# Shaping a nanobody against a GYD domain protein

The target is a GYD domain-containing protein from a Chloroflexota bacterium, or possibly one domain of it.

Target sequence: MATYILRISTTSRGRRMILDDPNVILNTEDEMNITDARIIGLYAVLGDIDFVAILDADDNAAAARFALELGVRAGLRTTTLPAIPIGRLEDRSSHEPQGQSAYTVIGSGAGGGAGAS

Starting nanobody: QVQLQESGGGLVQAGGSLRLSCAASGSTPILNVTGWYRQAPGKEREFVAAIIFGRYTEYADSVKGRFTISRDNAKNTVYLQMNSLKPEDTAVYYCAVITLSYRQERYWGQGTQVTVSS

Co-folded model of the target and the binder:
């Protein structure tokens, strides 16, 4: 599994879907039934894009297929960025080693513990 | 928590104009959907217009070109300018705020009546 960042902008169609169901991105992921890529964090953001998703995927092709399918179904424009984790948020708040208890920043926008897969 | 107060409804002749206001009090995150819905007697509540994420506007097809949604951030107030009103625009108009959070909270005002006579 490798880490990817999706930069997400909404289209008019996607915004209409959000009006009807604010959880539409995660519900769409569930309906896609893609097993080689999944959202592990979803954030609404301030700026010139609307969401950032953190994606785990087997490889570039899996991430690209996931992003395309999500965009087509949910009315989103995406840009996929391969990412390399270089730091952990929990380690910055702790100054002592705790064995292998480092944490990855994880978030899921709507429904944090929902079964995104 | 968000509390919403609509005003500006009333009786108007066809072809006339009204401006609805929705004043929000309480904590309203910037990343929200703020808009207007309406419900005519015997019909389901339907979408009219919204400002989405503080930057996009969306309109129902039935009101495009006649209605304009706008916001005054200093007053925390959203407006719906309704021009070229038709009898079919007669409804109770509701202000709504939808927050983007794990709980996806939806807040509604109590509504304001708009009646368009022919």
């Amino acid at each position: 599994m490798a880490t990817y960042i999706l930069r997400i902008s909404t289209t008019s169609r996607g915004r209409r879907m959000i009006l009807d169901d604010p959880n539409v991105i995660l519900n769409t992921e569930d309906e896609m039934n893609i097993t080689d890529a999944r959202i592990i964090g979803l954030y609404a953001v301030l700026g010139d894009i609307d969401f950032v998703a953190i994606l785990d995927a087997d490889d570039n092709a899996a991430a690209a297929r996931f992003a395309l399918e999500l965009g087509v179904r949910a009315g989103l424009r995406t840009t996929t960025l391969p990412a390399i984790p270089i730091g952990r948020l929990e380690d910055r708040s702790s100054h002592e080693p705790q064995g292998q208890s480092a944490y990855t920043v994880i978030g899921s926008g709507a429904g944090g513990g929902a079964g995104a897969s | 928590q968000v509390q919403l107060q609509e005003s500006g409804g009333g009786l108007v002749q066809a072809g006339g104009s009204l401006r609805l206001s929705c004043a929000a009090s309480g904590s309203t995150p910037i990343l929200n959907v703020t808009g207007w819905y309406r419900q005519a007697p015997g019909k389901e509540r339907e979408f009219v217009a919204a400002i989405i994420f503080g930057r996009y506007t969306e309109y129902a097809d039935s009101v495009k070109g006649r209605f304009t949604i706008s916001r005054d951030n200093a007053k925390n107030t959203v407006y719906l300018q309704m021009n070229s009103l038709k009898p079919e625009d007669t409804a109770v108009y509701y202000c709504a705020v939808i927050t983007l959070s794990y709980r996806q909270e939806r807040y509604w005002g109590q509504g304001t009546q708009v009646t368009v006579s022919s």

The site spans a helix carrying target Ser12, Arg15, Arg16 and Leu19, a loop with target Pro22 and Asn23, and a patch of strands and loop from target Ala44 to Phe51. Of the binder's three recognition loops, CDR1 mainly meets the patch, CDR2 the helix and patch, and CDR3 the proline loop.

All structures and binding outcomes here come from computation, not measurement. Numbering is sequential along each chain rather than by an antibody scheme, and residues belong to the binder unless marked as the target's. Each step makes replacements in the reference, the best design so far, and is judged against it.

## The hydrophobic contacts and the rim

Step 1 is I30V+L31G+A50L+L100N. Ile30 rests on target Leu46, and Leu31 on target Ala44, Val45 and Leu46. Ala50 grazes target Leu19, and Leu100 target Pro22. The replacements render the binder far less sticky in the prediction. No reliable bound arrangement emerges, so the cause is open: three hydrophobic side chains are trimmed or made polar, and Leu50 may crowd the helix.

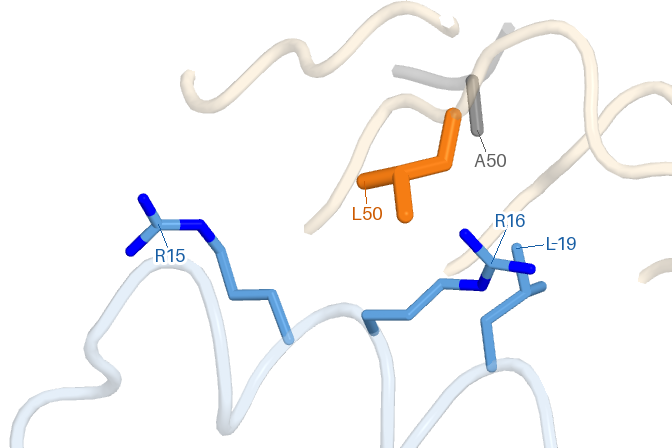
A50L is shown with target Arg15, Arg16 and Leu19, the old side chain in gray, the new in orange and the target's in blue. The close-ups each come from a single predicted structure, whose polar contacts are dashed; the text counts only contacts that most of the models share.

Step 2 is Y59D+Y102W. Tyr59 hydrogen-bonds to target Arg16 through its backbone, while Tyr102 has no lasting partner. Introducing the pair leaves predicted affinity about unchanged, and the reference stays. Trp102 only brushes target Asn23. Asp59 keeps the bond, presumably because a backbone contact needs no particular side chain.

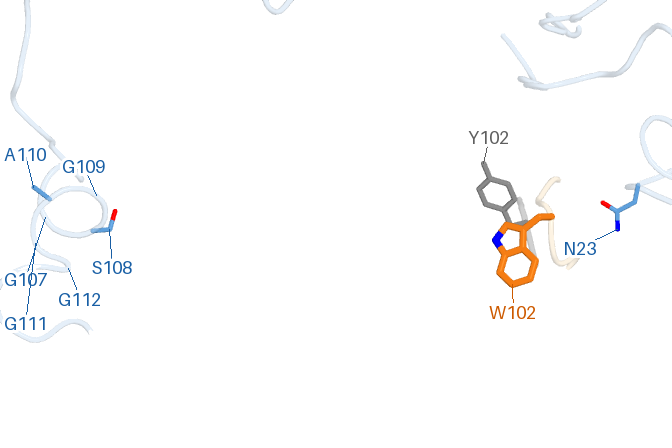
Y102W is shown with target Asn23 and Gly107 through Gly112.

## CDR2 at the target's charges, CDR3 at its proline

Step 3 is Y56N+Q104V. Tyr56 lies against target Arg15 and Asp50, and Gln104 against target Pro22 and Asn23, each hydrogen-bonding to the second of its partners. The modelled interface is likely far worse than that of the reference. Asn56 keeps its bond but loses its packing, Val104 touches only target Pro22, and Ile52 leaves target Leu19 as Ala50 reaches it. Thinner packing may be responsible, though neither replacement is isolated.

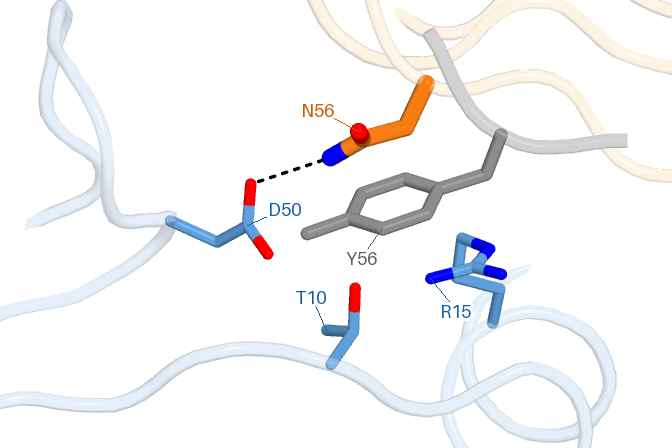
Y56N is shown with target Thr10, Arg15 and Asp50.

Step 4, Y56F+Y102F, removes the hydroxyls of Tyr56, which bonds to target Asp50, and of the unengaged Tyr102. The predicted effect is a looser hold. Phe56 preserves the ring contacts without the hydrogen bond, Phe102 stays free, and Phe47 loses target Arg16. A ring beside that carboxylate probably benefits from a hydrogen-bond donor.

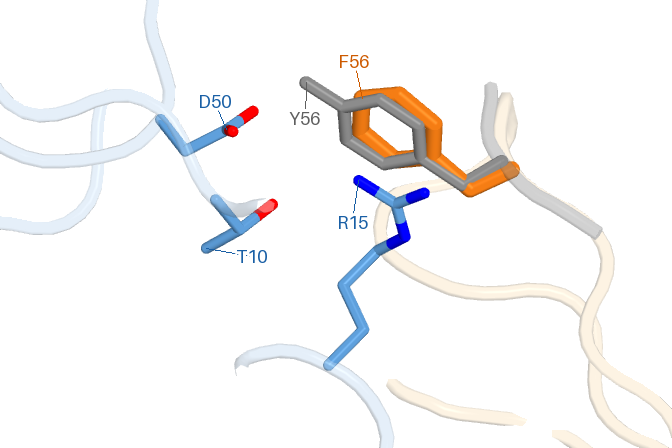
Y56F is shown with target Thr10, Arg15 and Asp50.

Step 5 is V33I+Q104A. Val33 contacts target Leu19, and Gln104 target Pro22 and Asn23. As a result of these replacements, computed affinity increases, and this design becomes the reference. Ile33 only skims target Ile18 and Leu19, while Ala104 keeps the proline contact and gives up the glutamine's hydrogen bond. That bond appears dispensable, but the contacts do not explain the gain.

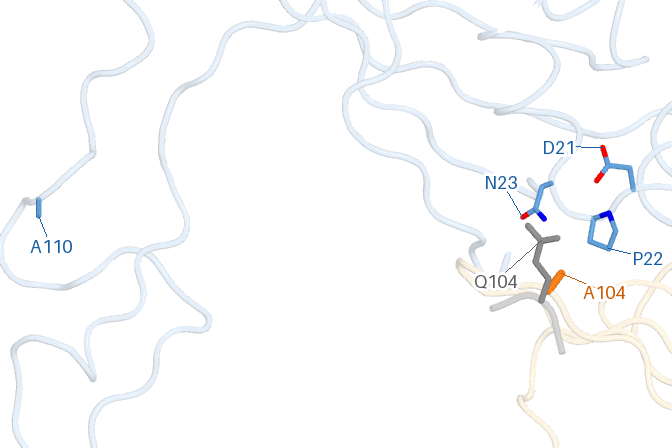
Q104A is shown with target Asp21, Pro22, Asn23 and Ala110.

Step 6 is Y59T+I98Y. Tyr59 has its backbone bond to target Arg16, and Ile98 leans on target Pro22. With this pair, the modelled complex seems more loosely bound. Both contacts survive, and Tyr98 adds a hydrogen bond to the backbone of target Leu19. The larger ring may fit poorly, although no lost contact shows this.

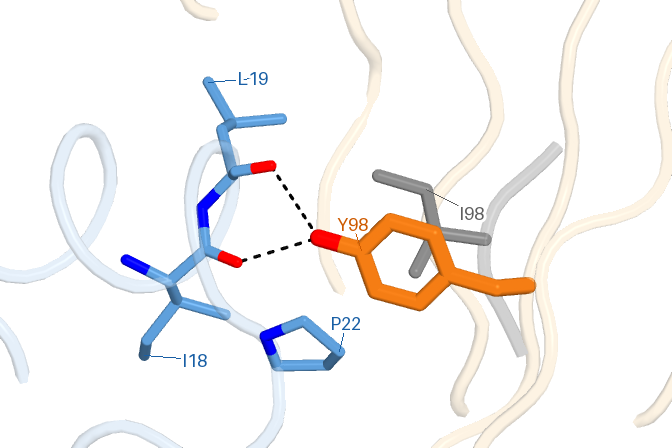
I98Y is shown with target Ile18, Leu19 and Pro22.

Step 7 is I52F+Y56N. Ile52 sits against target Arg15 and Leu19, and Tyr56 against target Arg15 and Asp50. The pair is predicted to render the binder stickier and is carried forward. The binder shifts: Phe52 additionally reaches target Ile18, Ala50 meets target Leu19, and Phe53 gains target Ala44. Asn56 touches only target Arg15, Leu31 loses target Val45, and Arg55 gives up its hydrogen bond to target Gly47 and salt bridge to target Asp50.

Broader hydrophobic burial seems to outweigh the lost polar bonds. Since Y56N also appears in step 3, the benefit plausibly depends on Phe52, alone or paired with the smaller residue at 56.

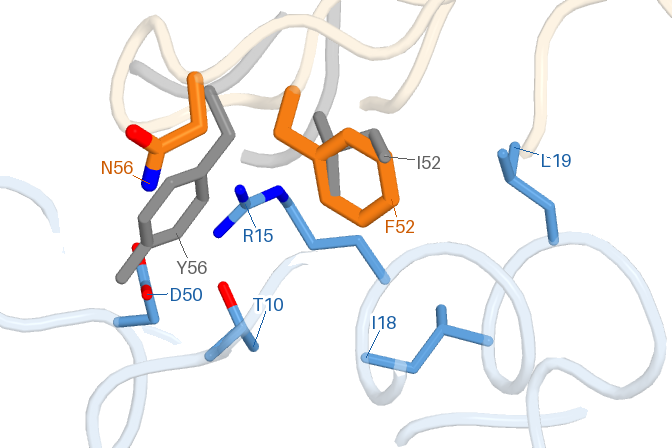
I52F+Y56N is shown with target Thr10, Arg15, Ile18, Leu19 and Asp50, with the old binder laid onto the new pose.

## The flanking loops, CDR3 and CDR1

Step 8 is Y102E+R103D. Tyr102 now touches Gly111 in the target's glycine-rich tail, while Arg103 has no stable contact. Introducing the two acids leaves expected affinity much the same, and they are not kept. Glu102 grazes target Asn23 and Asp103 remains free, suggesting that charge matters little here.

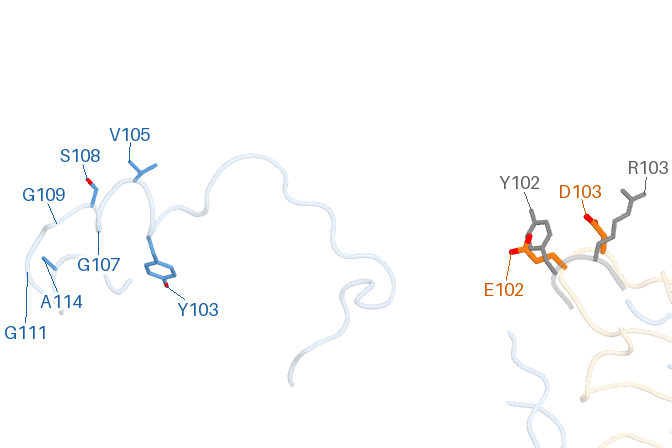
Y102E+R103D is shown with target tail residues including Tyr103, Val105 and Gly111.

Step 9 is L31I+I33P. Leu31 covers target Ala44 and Leu46, and Ile33 lightly touches target Ile18 and Leu19. The predicted interface is likely far worse than the reference's. Ile31 retains only target Leu46, and Pro33 has no steady partner. Isoleucine's earlier branching may shorten its reach, and proline may distort the backbone.

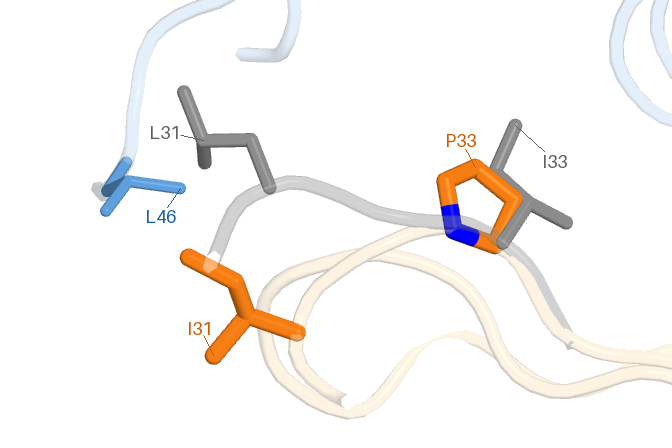
L31I+I33P is shown with target Leu46, with the old binder laid onto the new pose.

Step 10 is T34M+T99L+S101E+Y102G. Of the old residues, only Tyr102 consistently touches the target, at its Gly111. The computed hold is tighter, making this the new reference. None of the new residues has a lasting target contact, yet Leu31 regains target Val45 and Glu58 reaches target Leu19. The effect is probably indirect, perhaps through loop shape, and cannot be assigned to one replacement.

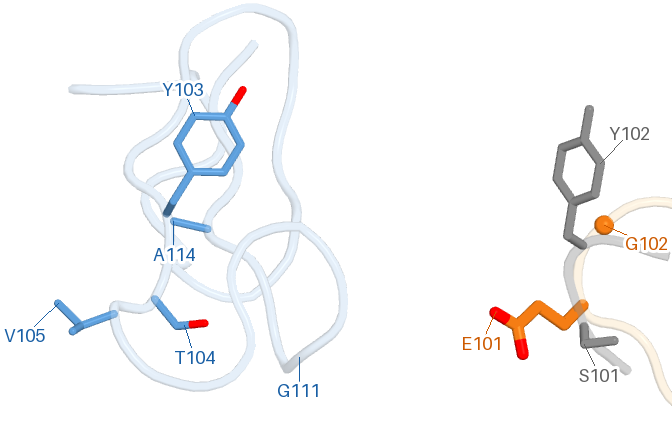
S101E+Y102G is shown with target Tyr103, Thr104, Val105, Gly111 and Ala114.

## CDR2 between the target's patch and helix

Step 11 is F53Y+Y59L+L100F+R106K. Phe53 spans target Ala44, Val45, Leu46, Asp50 and Phe51, and Leu100 brushes target Pro22 and Ala44. Tyr59 bonds to target Arg16, and Arg106 to the backbone of target Leu19. As a result of the replacements, predicted affinity decreases. Tyr53 keeps only target Leu46, although both bonds persist, Phe100 meets target Ala44 and Phe51, and Tyr37 bonds to the backbone of target Leu19. A hydroxyl at 53 may suit this largely nonpolar patch poorly.

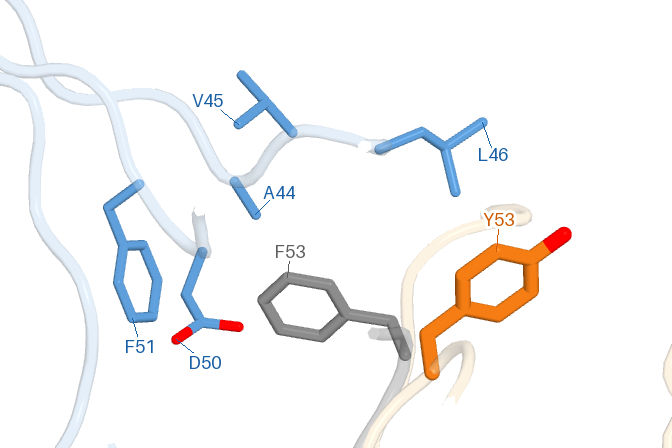
F53Y is shown with target Ala44, Val45, Leu46, Asp50 and Phe51.

Step 12, L31I+F53I, alters two residues that share target Ala44, Val45 and Leu46. With these isoleucines, the complex seems more loosely bound in the model. Ile31 disengages and Ile53 touches only target Leu46. Leu100 settles against target Pro22 and Phe51, apparently too little to make up for the uncovered surface.

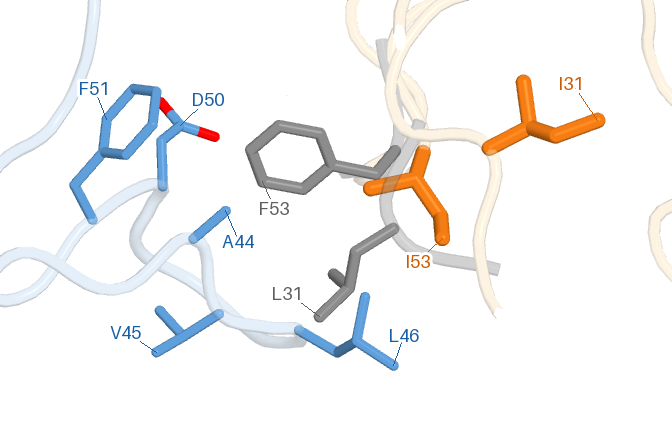
L31I+F53I is shown with target Ala44, Val45, Leu46, Asp50 and Phe51.

Step 13 is M34T+F52I+N56Y+I98V. Met34 has no target partner, Phe52 covers target Arg15, Ile18 and Leu19, Asn56 touches target Arg15, and Ile98 bridges target Leu19 and Pro22. The set is predicted to render the binder far less sticky. The binder shifts, restoring the earlier polar bonds of Arg55 and Tyr56. However, Ile52 misses target Ile18, Val98 misses target Leu19, and Phe53 leaves target Ala44, Val45 and Leu46. This suggests that positions 52 and 56 govern how Phe53 is seated.

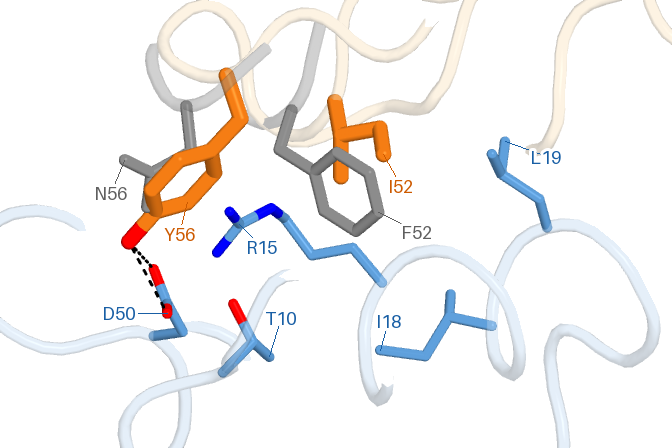
F52I+N56Y is shown with target Thr10, Arg15, Ile18, Leu19 and Asp50.

Step 14 is F53Y+T57V. Phe53 lies across the patch, while Thr57 just reaches target Arg15. Introducing the pair decreases computed affinity. Val57 keeps that faint contact. Tyr53 bonds to the backbone of target Asp50 but packs against only target Ala44, and Leu31 loses target Val45. Satisfying the hydroxyl may pull the ring from its seat.

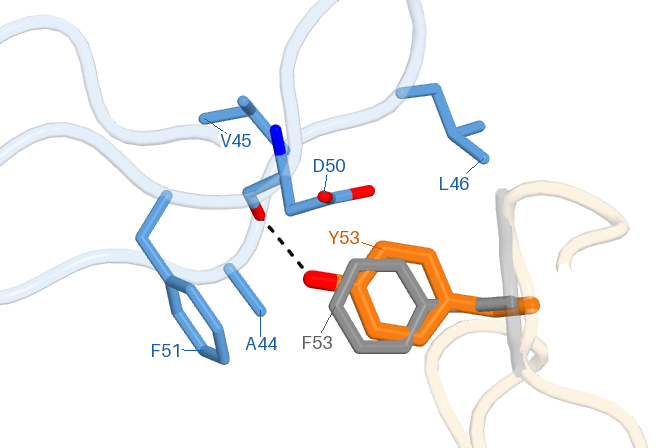
F53Y is shown with target Ala44, Val45, Leu46, Asp50 and Phe51.

Step 15, F53L+R106L, replaces the same ring and the arginine that bonds to the backbone of target Leu19. The modelled interface is likely far worse than that of the reference. Leu53 reaches only target Leu46, Leu106 disengages, and Glu58 loses target Leu19, though Asn56 gains a bond to target Asp50. Leucine probably lacks the breadth needed at 53, and its side chain cannot donate a hydrogen bond at 106.

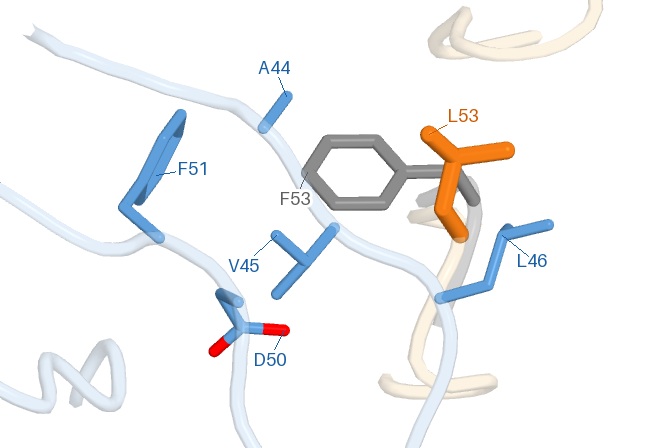
F53L is shown with target Ala44, Val45, Leu46, Asp50 and Phe51.

Step 16 is A50S+N56R+I98W+R106P. Ala50, Ile98 and Arg106 all contact target Leu19, and Asn56 lies against target Arg15. The predicted hold is far looser. Arg56 forms a salt bridge with target Asp50 and bonds to the backbone of target Asp48, but brings its positive charge near target Arg15. Ser50 and Trp98 stay on target Leu19, while Pro106 disengages, Phe53 loses target Leu46, and Glu58 loses target Leu19 and its salt bridge to target Arg16. Repulsion, bulk and proline's rigidity could each contribute.

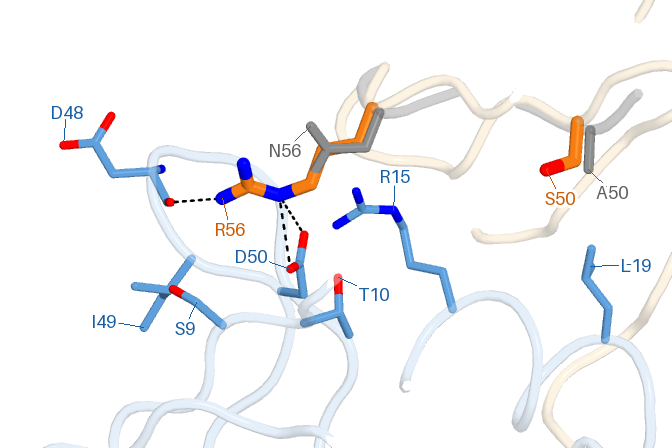
A50S+N56R is shown with target residues including Arg15, Leu19, Asp48 and Asp50.

Step 17 is M34T+F52I+N56Y+A104Q. Met34 is unengaged, Phe52 and Asn56 face the target helix, and Ala104 touches target Pro22 while its backbone bonds to target Asn23. As a result of the replacements, expected affinity decreases sharply. Gln104 keeps only the proline contact, and Ile52 misses target Ile18. Tyr56 bonds to target Asp50 and Arg55 to target Gly47, but Phe53 again loses target Ala44, Val45 and Leu46, probably a costly exchange.

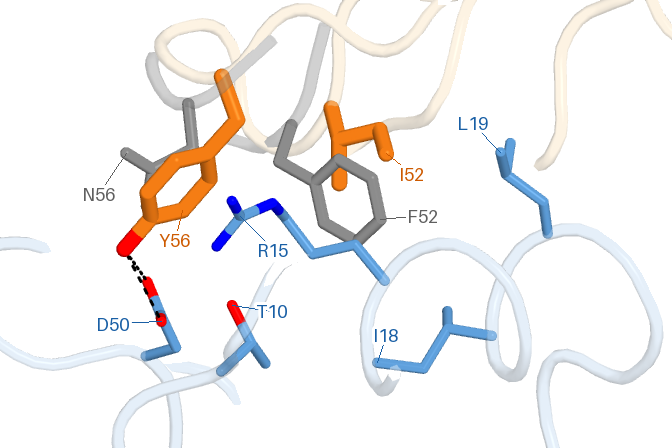
F52I+N56Y is shown with target Thr10, Arg15, Ile18, Leu19 and Asp50.

Step 18, T28I+F52I+N56Y+A104Q, alters the same helix and proline-loop contacts, but keeps Met34 and replaces the unengaged Thr28. With this set, the modelled complex seems more loosely bound. The same packing is lost at 52 and 53, even as Arg55 recovers its salt bridge to target Asp50. The drop is smaller than in step 17, which could reflect Met34 or Ile28, though neither steadily touches the target.

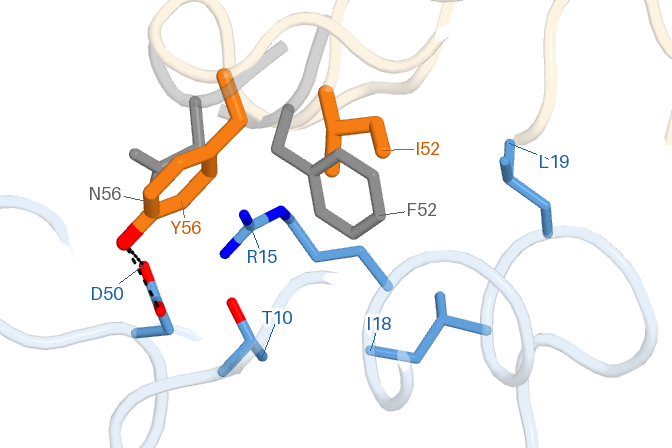
F52I+N56Y is shown with target Thr10, Arg15, Ile18, Leu19 and Asp50.

## The whole interface

The best design is that of step 10, carrying V33I+T34M+I52F+Y56N+T99L+S101E+Y102G+Q104A. It is predicted to bind far better than the starting nanobody, and its interface is modelled with confidence.

Final sequence: QVQLQESGGGLVQAGGSLRLSCAASGSTPILNIMGWYRQAPGKEREFVAAIFFGRNTEYADSVKGRFTISRDNAKNTVYLQMNSLKPEDTAVYYCAVILLEGRAERYWGQGTQVTVSS

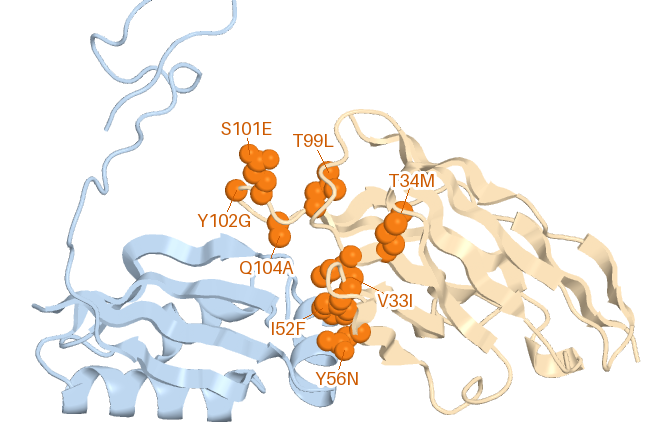
The final complex is shown with the target in pale blue, the binder in pale orange and the side chains that differ from the start as orange spheres.

The predictions favor a binder that covers two hydrophobic surfaces at once. On the target's helix, Phe52 spans target Arg15, Ile18 and Leu19, with a small, neutral Asn56 alongside, while Phe47, Ala50 and Ile98 help enclose target Leu19. On the patch around target Leu46, they favor leucine at 31 and an unsubstituted aromatic ring at 53.

Around this core, Glu58 pairs with target Arg15 and Arg16 and bonds to target Ser12, although it is never replaced and its importance is inferred. Ile98 and a compact Ala104 meet target Pro22, Arg106 bonds to the backbone of target Leu19, and position 59 contributes through its own backbone. Positions 102 and 103 appear tolerant.

Bearing in mind that the replacements come in groups, the predictions argue against glycine or isoleucine at 31, tyrosine or aliphatic residues at 53, positive charge at 56, large rings at 98, and proline at 33 or 106. Most consistently, they disfavor giving up hydrophobic coverage for extra polar bonds around target Asp50.